An antibody Fv against a phage minor tail protein

The starting design was an antibody Fv, modelled against a minor tail protein from an unclassified Caudoviricetes phage, possibly just one domain of it.

Target sequence: MTITETPTYTVRAMADGMILSDLTGGDWESAKSAYAALERYYLNLPDASLATGVTLQLFTESTGYVEYEVTFA

Starting design: VH: QVQLVQSGAEVKKPGASVKVSCKASGYTFNDYLINWVRQAPGQGLEWMGWIFPYGGITNYAQKVQGRVTMTADTSTSTAYMDLRSLRSDDTAVYYCARRKGLIPPDYRLGMDVWGQGTTVTVSS VL: DIVMTQTPLSLSVTPGQPASISCKSSQSVTNSYGISYLYWYLQKPGQPPQLLIYEASNRFSGVPDRFSGSGSGTDFTLKISRVEAEDVGIYYCMQIARSPITFGQGTKVEIK

The predicted pose of the binder on its target:
Amino acid sequence: MTITETPTYTVRAMADGMILSDLTGGDWESAKSAYAALERYYLNLPDASLATGVTLQLFTESTGYVEYEVTFA
Amino acid sequence: QVQLVQSGAEVKKPGASVKVSCKASGYTFNDYLINWVRQAPGQGLEWMGWIFPYGGITNYAQKVQGRVTMTADTSTSTAYMDLRSLRSDDTAVYYCARRKGLIPPDYRLGMDVWGQGTTVTVSS
Amino acid sequence: DIVMTQTPLSLSVTPGQPASISCKSSQSVTNSYGISYLYWYLQKPGQPPQLLIYEASNRFSGVPDRFSGSGSGTDFTLKISRVEAEDVGIYYCMQIARSPITFGQGTKVEIK
């Protein structure tokens, strides 16, 4: 019998050796929503250079597979 | 003057819910996360989570995930913490505290302004 | 989770004498640029916590210079060079380098 686990996702923002935020345990839709909100936050900073070096990821917790990623220049 | 003012004390029965408010003034509400930190009688400080009013982004401590909802009303500059399915070990003073946004320079000061605290007592 | 361990948990100090509080983290709270995301708070009786020291060693606005912080990595110290009656309360260290945000157990400082 194959047992299929429901995947959970993490949305992580990181820079400078820090984890700035780590939104764990979400389902796909909530993770996508959180990723989009954080992406919008970083893109709309009053000074774009403030986000330089921030990497935003959405990854599957069970595999570590990165579904979405952006690093802000 | 930067200020966080919380709602008044609450007495609840086990299984009930409580919603604590935190009204901000004197700064740009959307620029700061609101952290919620609680302190059981005679005990230390326990972080419960934060809300970033920008986009309504929330980050909950694992211990309370599933029982807590944090919201913010940007039109009134007020954050809310709703804790459900209360147990006697939820008896604590609940604080809100601001911290600037989600970029490395923002982390400089940590939680610099705290509310006065809201006592929540859960007893049978 | 990063566990923050304070020692001692209680201090009884003669007025005018120094006090020293240790905070040790289970993982480094210092980034690759040498910035420590380690903070000290004082909670006076009946009051919310107030910020004393940010980034391990910087005094927050209005904090007297008798308070100093030091350390990096996993090992941090708060010193009060001459304890005064208004310094009574519980001192906490806090880290924000990694979620979840965690505090030390607190160190109660009293005047004897």

Numbering runs sequentially along each chain, and residues not marked heavy or light belong to the target. All structures were predicted, and the effect of each swap was inferred from those predictions rather than measured.

The Fv sat across a helix and a neighbouring stretch of strand. In CDR-H2, heavy F52 and Y54 lay against the helix at Y41, heavy I57 reached L23, A37 and L38, and heavy W50 and N59 met the strand. In CDR-H3, the backbone of heavy L102 hydrogen-bonded to Y41 and Y42, heavy I103 touched Y42 and L50, and heavy P104 and Y107 covered L20. Light Y33 and Y37 rested on D16 and M18, respectively.

The first trial, heavy L102G + I103F, seemed to hurt predicted binding badly. The contacts with Y41, Y42 and L50 gave way to a complex that could not be modelled reliably. Glycine loosens a loop and phenylalanine adds bulk, but this trial could not separate the two effects.

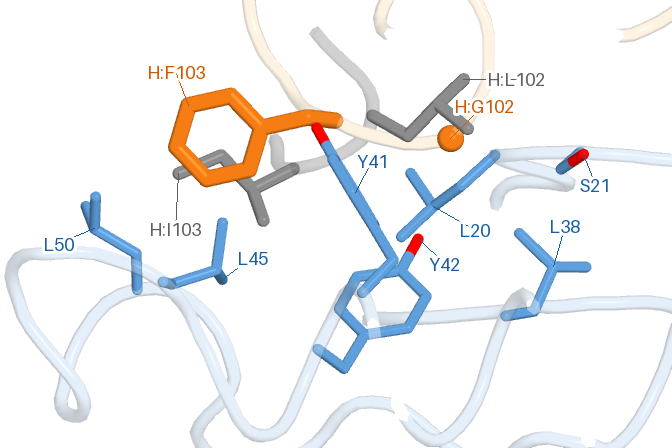
Heavy L102G + I103F near Y41, Y42 and L50, with old side chains in gray, new ones in orange and target residues in blue. Only one of the repeated predictions is pictured each time, with dashes for its possible hydrogen bonds; the description keeps to bonds found in a majority of the models.

Heavy L102E, on its own, sharply decreased the predicted affinity and left the Fv without a dependable position. Glutamate has the same backbone groups that leucine used to bond with Y41 and Y42, so the likelier problem was a charge in largely hydrophobic surroundings.

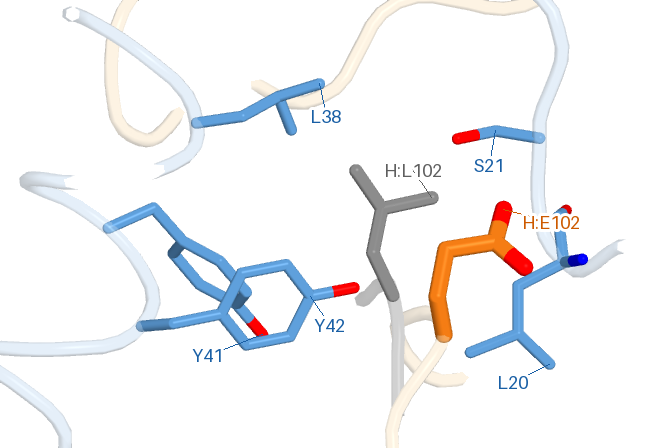
Heavy L102E beside L20, S21, L38, Y41 and Y42.

Given light Y37V, the Fv was expected to bind about as well as before. Valine still touched M18, suggesting that this CDR-L1 contact did not need an aromatic ring. Heavy N59 gained a hydrogen bond to the D22 backbone and heavy I103 reached Y41, without any clear benefit. The starting design remained the parent sequence, the best so far and the basis for the next trial.

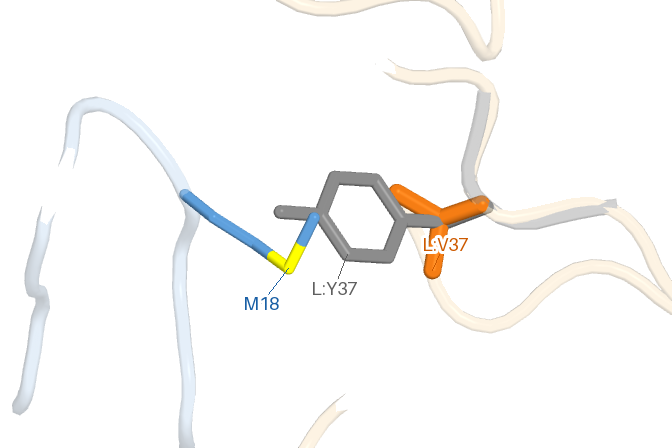
Light Y37V beside M18, with the old binder laid onto the new pose.

Judged against the parent sequence, heavy I103F alone diminished predicted binding. Isoleucine had fitted against Y42 and L50, whereas the phenylalanine variant had no trustworthy placement. A broad, rigid ring may have been the wrong shape for that spot.

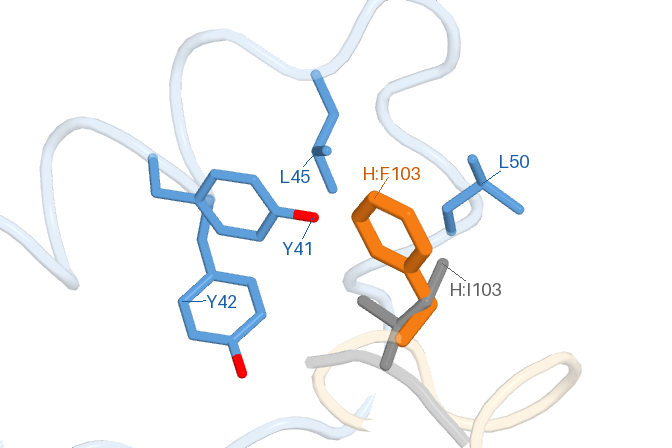
Heavy I103F among Y41, Y42, L45 and L50.

Heavy Y107I looked like an upgrade in silico. Tyrosine had covered M18 and L20 and hydrogen-bonded to the L20 backbone, while isoleucine only grazed them. However, heavy P104 now reached M18, light R98 met I19, and light A97 formed a backbone-to-backbone hydrogen bond with I19. Removing the ring may have let CDR-L3 approach the strand. This variant became the parent sequence.

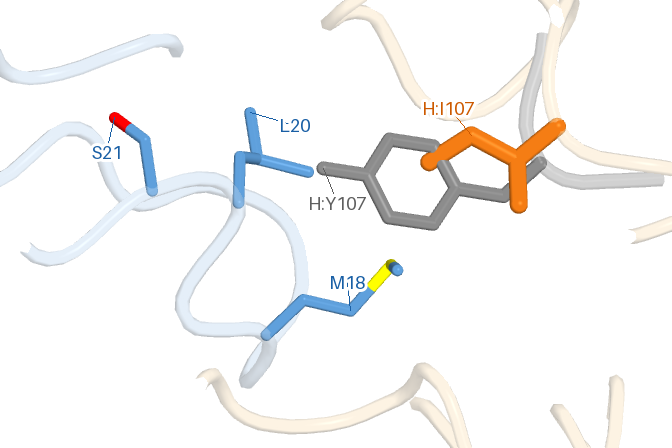
Heavy Y107I beside M18, L20 and S21.

The heavy G101L swap seemed to do a great deal of harm in the model. Glycine had only brushed Y41, and leucine pressed against both L38 and Y41, but the Fv shifted. Heavy D31, F52 and I57 gained helix contacts, while heavy L102 lost its backbone bond to Y41, heavy N59 left L23 and heavy P104 left M18. The loop probably needed the small size or flexibility of glycine here.

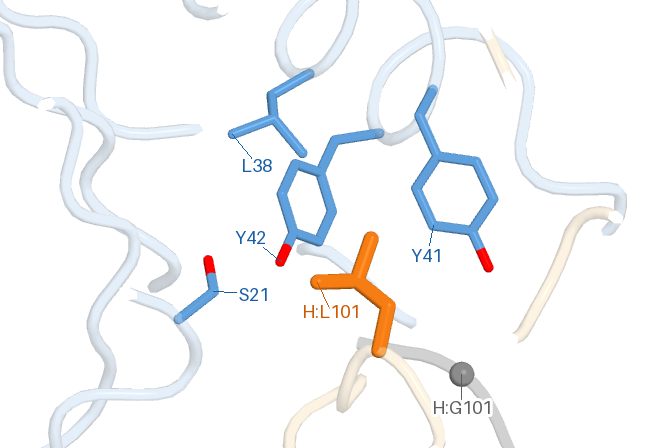
Heavy G101L near S21, L38, Y41 and Y42.

Together, heavy W50A + Y54A + P104T and light N31L greatly lowered the predicted affinity. The original residues had touched S21, the helix at R40 and Y41, the patch of A15, M18 and L20, and D16, respectively. No reliable complex emerged. Removing two aromatic rings and a loop-stiffening proline may have been too much, though no single swap could be blamed.

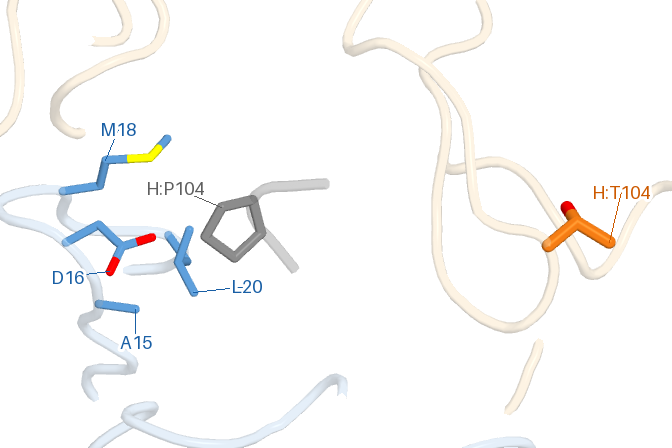
Heavy P104T near A15, D16, M18 and L20, with the variant laid onto the earlier design's pose.

With heavy L102F + I103L, the Fv was predicted to bind far better. Where heavy L102 had leaned on Y41, phenylalanine reached A13, S21 and L38 and kept the backbone bond to Y42. Heavy L103 retained Y42 and L50 and added Y41 and L45. The pair appeared to fill the space between strand and helix more completely.

The Fv shifted too. Heavy D31 hydrogen-bonded to Y41, heavy F52 reached L38 and heavy I57 reached A34, while heavy W50 left S21, heavy P104 left M18 and light A97 lost its bond to I19. Those same gains had accompanied heavy G101L, so they were unlikely to explain the outcome alone. Both swaps entered the parent sequence.

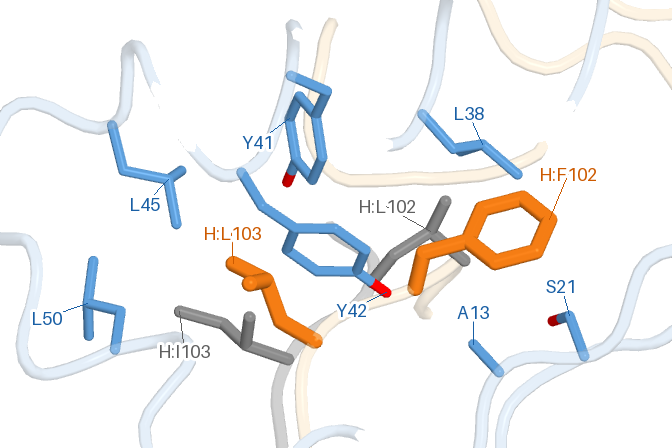
Heavy L102F + I103L among A13, S21, L38, Y41, Y42, L45 and L50.

Compared with that parent sequence, heavy N59Y + R99K and light Y33G + Y37M improved predicted binding. Heavy Y59 kept the L23 contact and extended to T24, hydrogen-bonding with it. Heavy K99 bonded to S21 and the L20 backbone, which arginine had scarcely reached. The light swaps gave up a contact with G17 and faint ones with M18 and I19. Elsewhere, heavy I57 met L23, light N31 met M18 and light S99 hydrogen-bonded to D22. Better polar pairing along the strand was a plausible cause, although no swap was isolated. All four were carried forward.

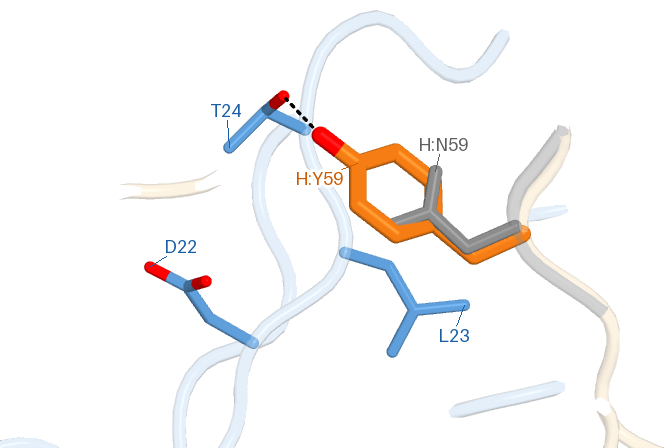
Heavy N59Y beside D22, L23 and T24.

Heavy F102L, restoring the original leucine, looked like a major downgrade in the prediction. The backbone bond to Y42 survived, but the packing against A13, S21, L38 and Y42 disappeared. Heavy Y59 also let go of T24, and heavy K99 lost its bond to L20. This single swap suggested that the ring both filled the gap and steadied other parts of the interface.

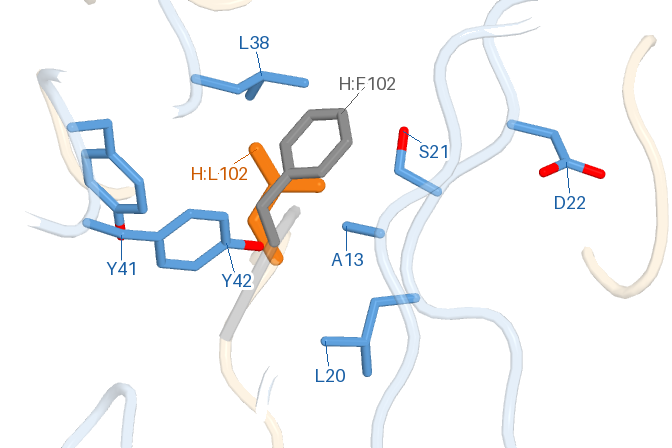
Heavy F102L among A13, S21, L38, Y41 and Y42.

The combination of heavy N30D + L103F and light N31D + S99D seemed very damaging to predicted binding, and the Fv's position became uncertain. Heavy N30 had merely skimmed Y41, but light N31 had touched M18 and light S99 had bonded to D22, which an aspartate could repel. The set also put a ring back at heavy 103, so there were several possible causes.

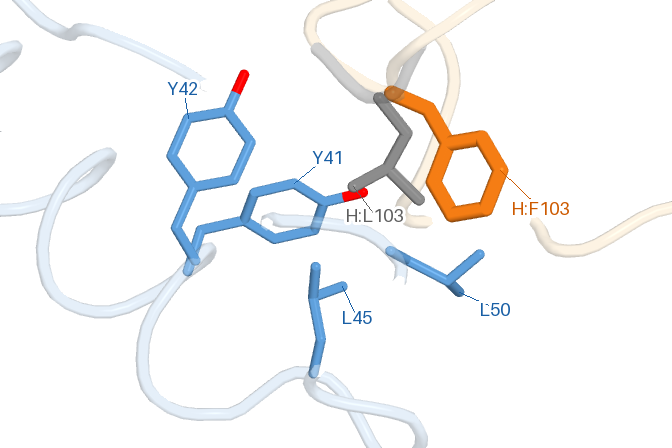
Heavy L103F among Y41, Y42, L45 and L50.

Heavy D31G + Y54W + T58S with light S99R cut the predicted affinity steeply, leaving no credible docked structure. The swaps removed the side chains bonding to Y41 and D22, enlarged the ring lying on R40 and Y41, and altered a marginal contact with L23. Arginine might have seemed a natural partner for D22, but any benefit was undetectable in this company.

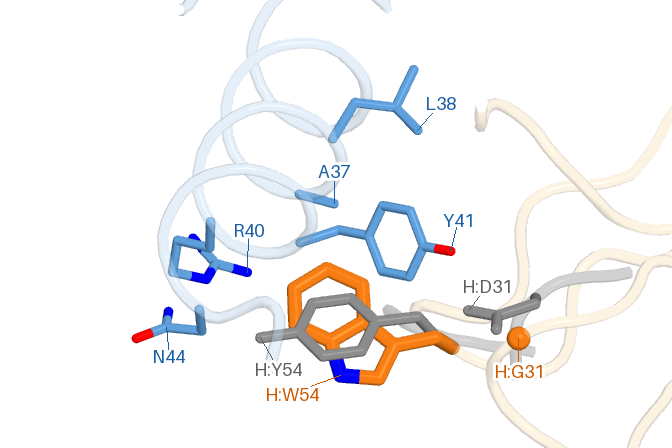
Heavy Y54W + D31G near A37, L38, R40, Y41 and N44.

Given heavy F102M, the Fv was expected to bind far worse. Methionine kept S21, L38 and Y42, including the backbone bond, and touched Y41, but it missed A13. Heavy K99 lost its hydrogen bonds to L20 and S21, and the heavy G101 backbone lost its bond to S21. As with leucine, hydrophobicity alone apparently could not replace the reach and rigidity of the ring.

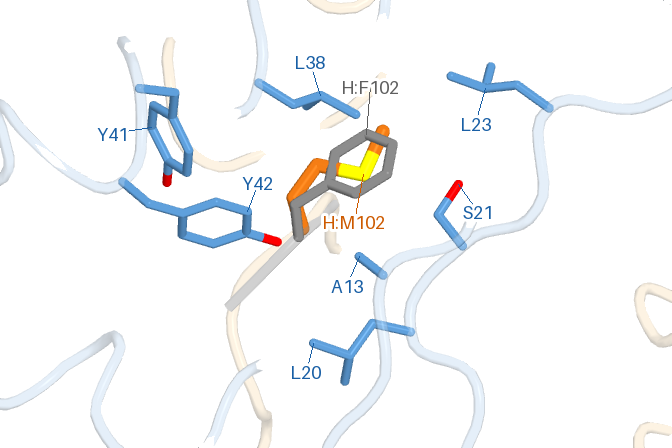
Heavy F102M among A13, S21, L23, L38, Y41 and Y42.

Against the parent sequence, heavy I57D greatly weakened modelled binding. Isoleucine had spanned L23, A34, A37 and L38, while aspartate kept only L23 and A34. Heavy Y59 stopped packing against T24, as did heavy F102 against Y42, and heavy K99 lost its L20 bond. These nonpolar target side chains offered a carboxylate nothing to pair with, which probably explained the loss.

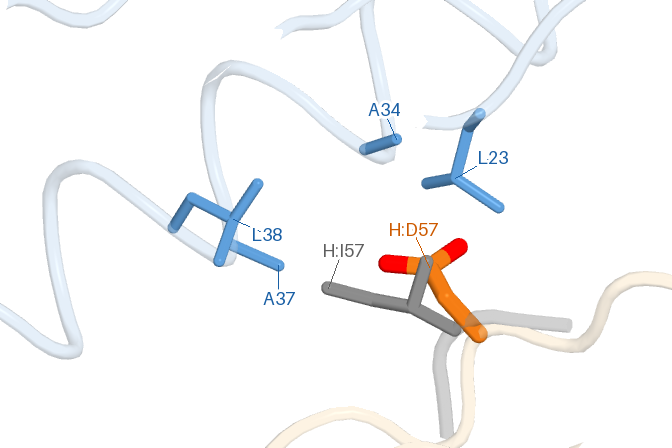
Heavy I57D beside L23, A34, A37 and L38.

Checked in silico, heavy W50S + F52L + L103Y + R108K looked like a severe downgrade, with no convincing placement. The set removed the rings on L23 and on L38 and Y41, changed the arginine lying against M18, and introduced a ring beside Y42 and L50. That last swap echoed the phenylalanine trials at heavy 103, but its share of the loss was unknown.

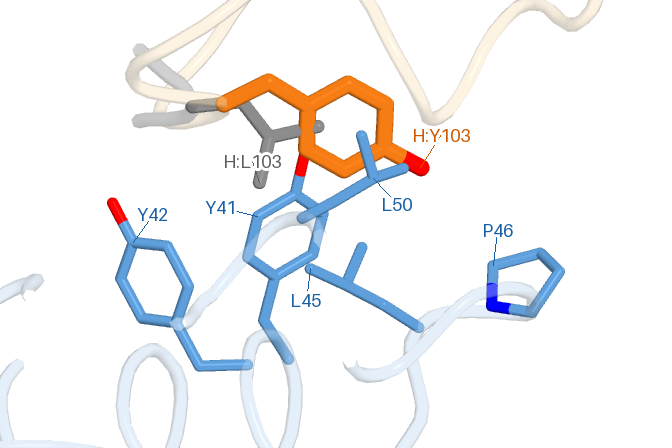
Heavy L103Y near Y41, Y42, L45, P46 and L50.

Heavy L103F + light S99Y seemed to hurt heavily in the model, which again failed to settle on a complex. Leucine had nestled among Y41, Y42, L45 and L50, and serine had bonded to D22. Either larger replacement could have crowded its site, though only the ring at heavy 103 had been tested alone, in the starting design.

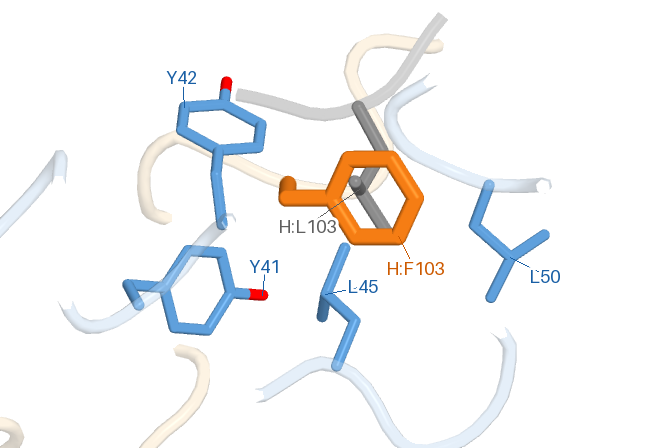
Heavy L103F beside Y41, Y42, L45 and L50.

Heavy D31E, in CDR-H1, decreased the predicted affinity. Aspartate had hydrogen-bonded to Y41, whereas glutamate made only glancing contact, and a new bond from the heavy N30 backbone to Y41 did not compensate. With the charge unchanged, the extra length probably misplaced the carboxylate.

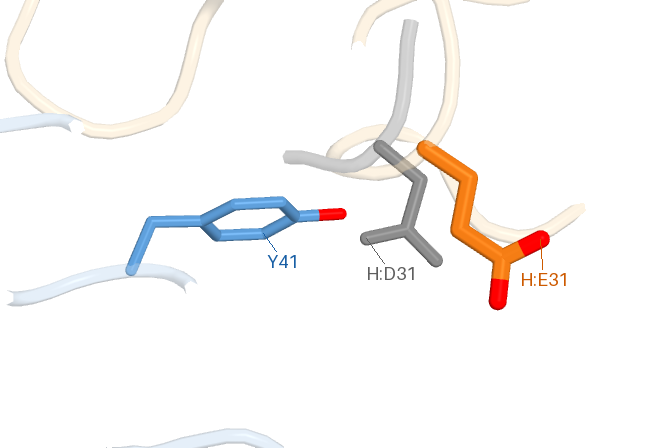
Heavy D31E beside Y41.

With heavy Y54K + I57P, the Fv was likely to bind far worse, and its modelled position was unreliable. Lysine replaced the ring on R40 and Y41, bringing a positive charge near the arginine. Proline replaced the side chain spanning L23 and the helix and may have distorted CDR-H2. Either could have been responsible.

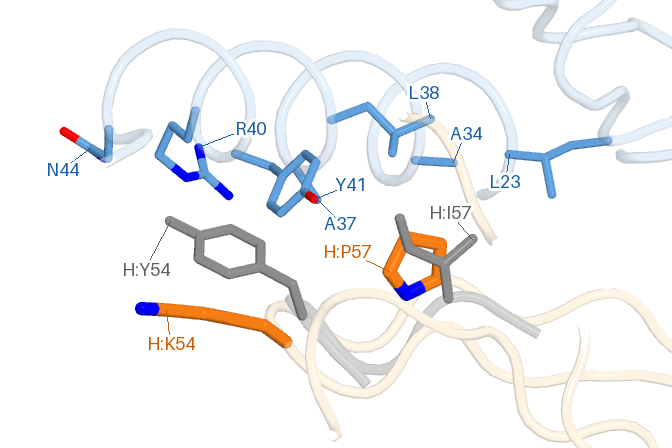
Heavy Y54K + I57P near L23, A34, A37, L38, R40 and Y41.

The best design overall came from the ninth trial and carried heavy N59Y + R99K + L102F + I103L + Y107I and light Y33G + Y37M. It was predicted to bind far better than the starting design, with a confidently modelled interface.

Final design: VH: QVQLVQSGAEVKKPGASVKVSCKASGYTFNDYLINWVRQAPGQGLEWMGWIFPYGGITYYAQKVQGRVTMTADTSTSTAYMDLRSLRSDDTAVYYCARKKGFLPPDIRLGMDVWGQGTTVTVSS VL: DIVMTQTPLSLSVTPGQPASISCKSSQSVTNSGGISMLYWYLQKPGQPPQLLIYEASNRFSGVPDRFSGSGSGTDFTLKISRVEAEDVGIYYCMQIARSPITFGQGTKVEIK

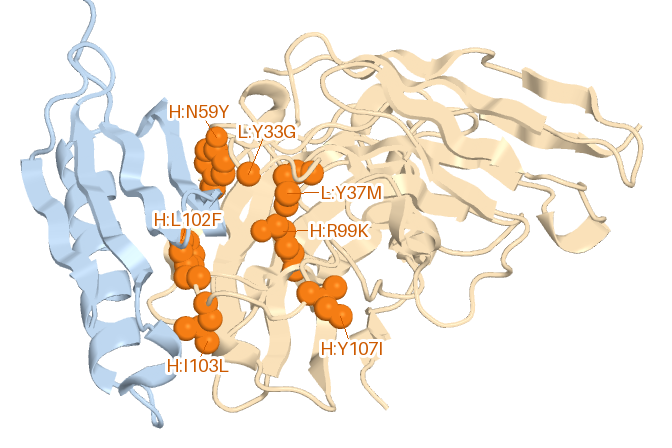
The whole final complex, with the target in pale blue, the binder in pale orange and the side chains that differ from the start as orange spheres.

For this target, the predictions favored hydrophobic packing between strand and helix, led by the heavy chain. The clearest preference was for phenylalanine at heavy 102, reaching A13, S21, L38 and Y42. Around it, they favored glycine at heavy 101, a branched aliphatic residue at heavy 103 against Y42 and L50, and a nonpolar one at heavy 57 across L23, A34, A37 and L38. Heavy W50, F52, Y54 and P104 completed the packing, although none was tested alone.

Along the polar edges, the models preferred aspartate to glutamate at heavy 31 for bonding to Y41. Heavy K99, heavy Y59 and light S99 supplied hydrogen bonds along the strand from L20 to T24, with support only from combined swaps. Tyrosine appeared dispensable at light 37, and isoleucine was preferred to it at heavy 107. The predictions argued against negative charge at heavy 57 or 102, a non-aromatic replacement for heavy F102, bulk at heavy 101 and an aromatic ring at heavy 103.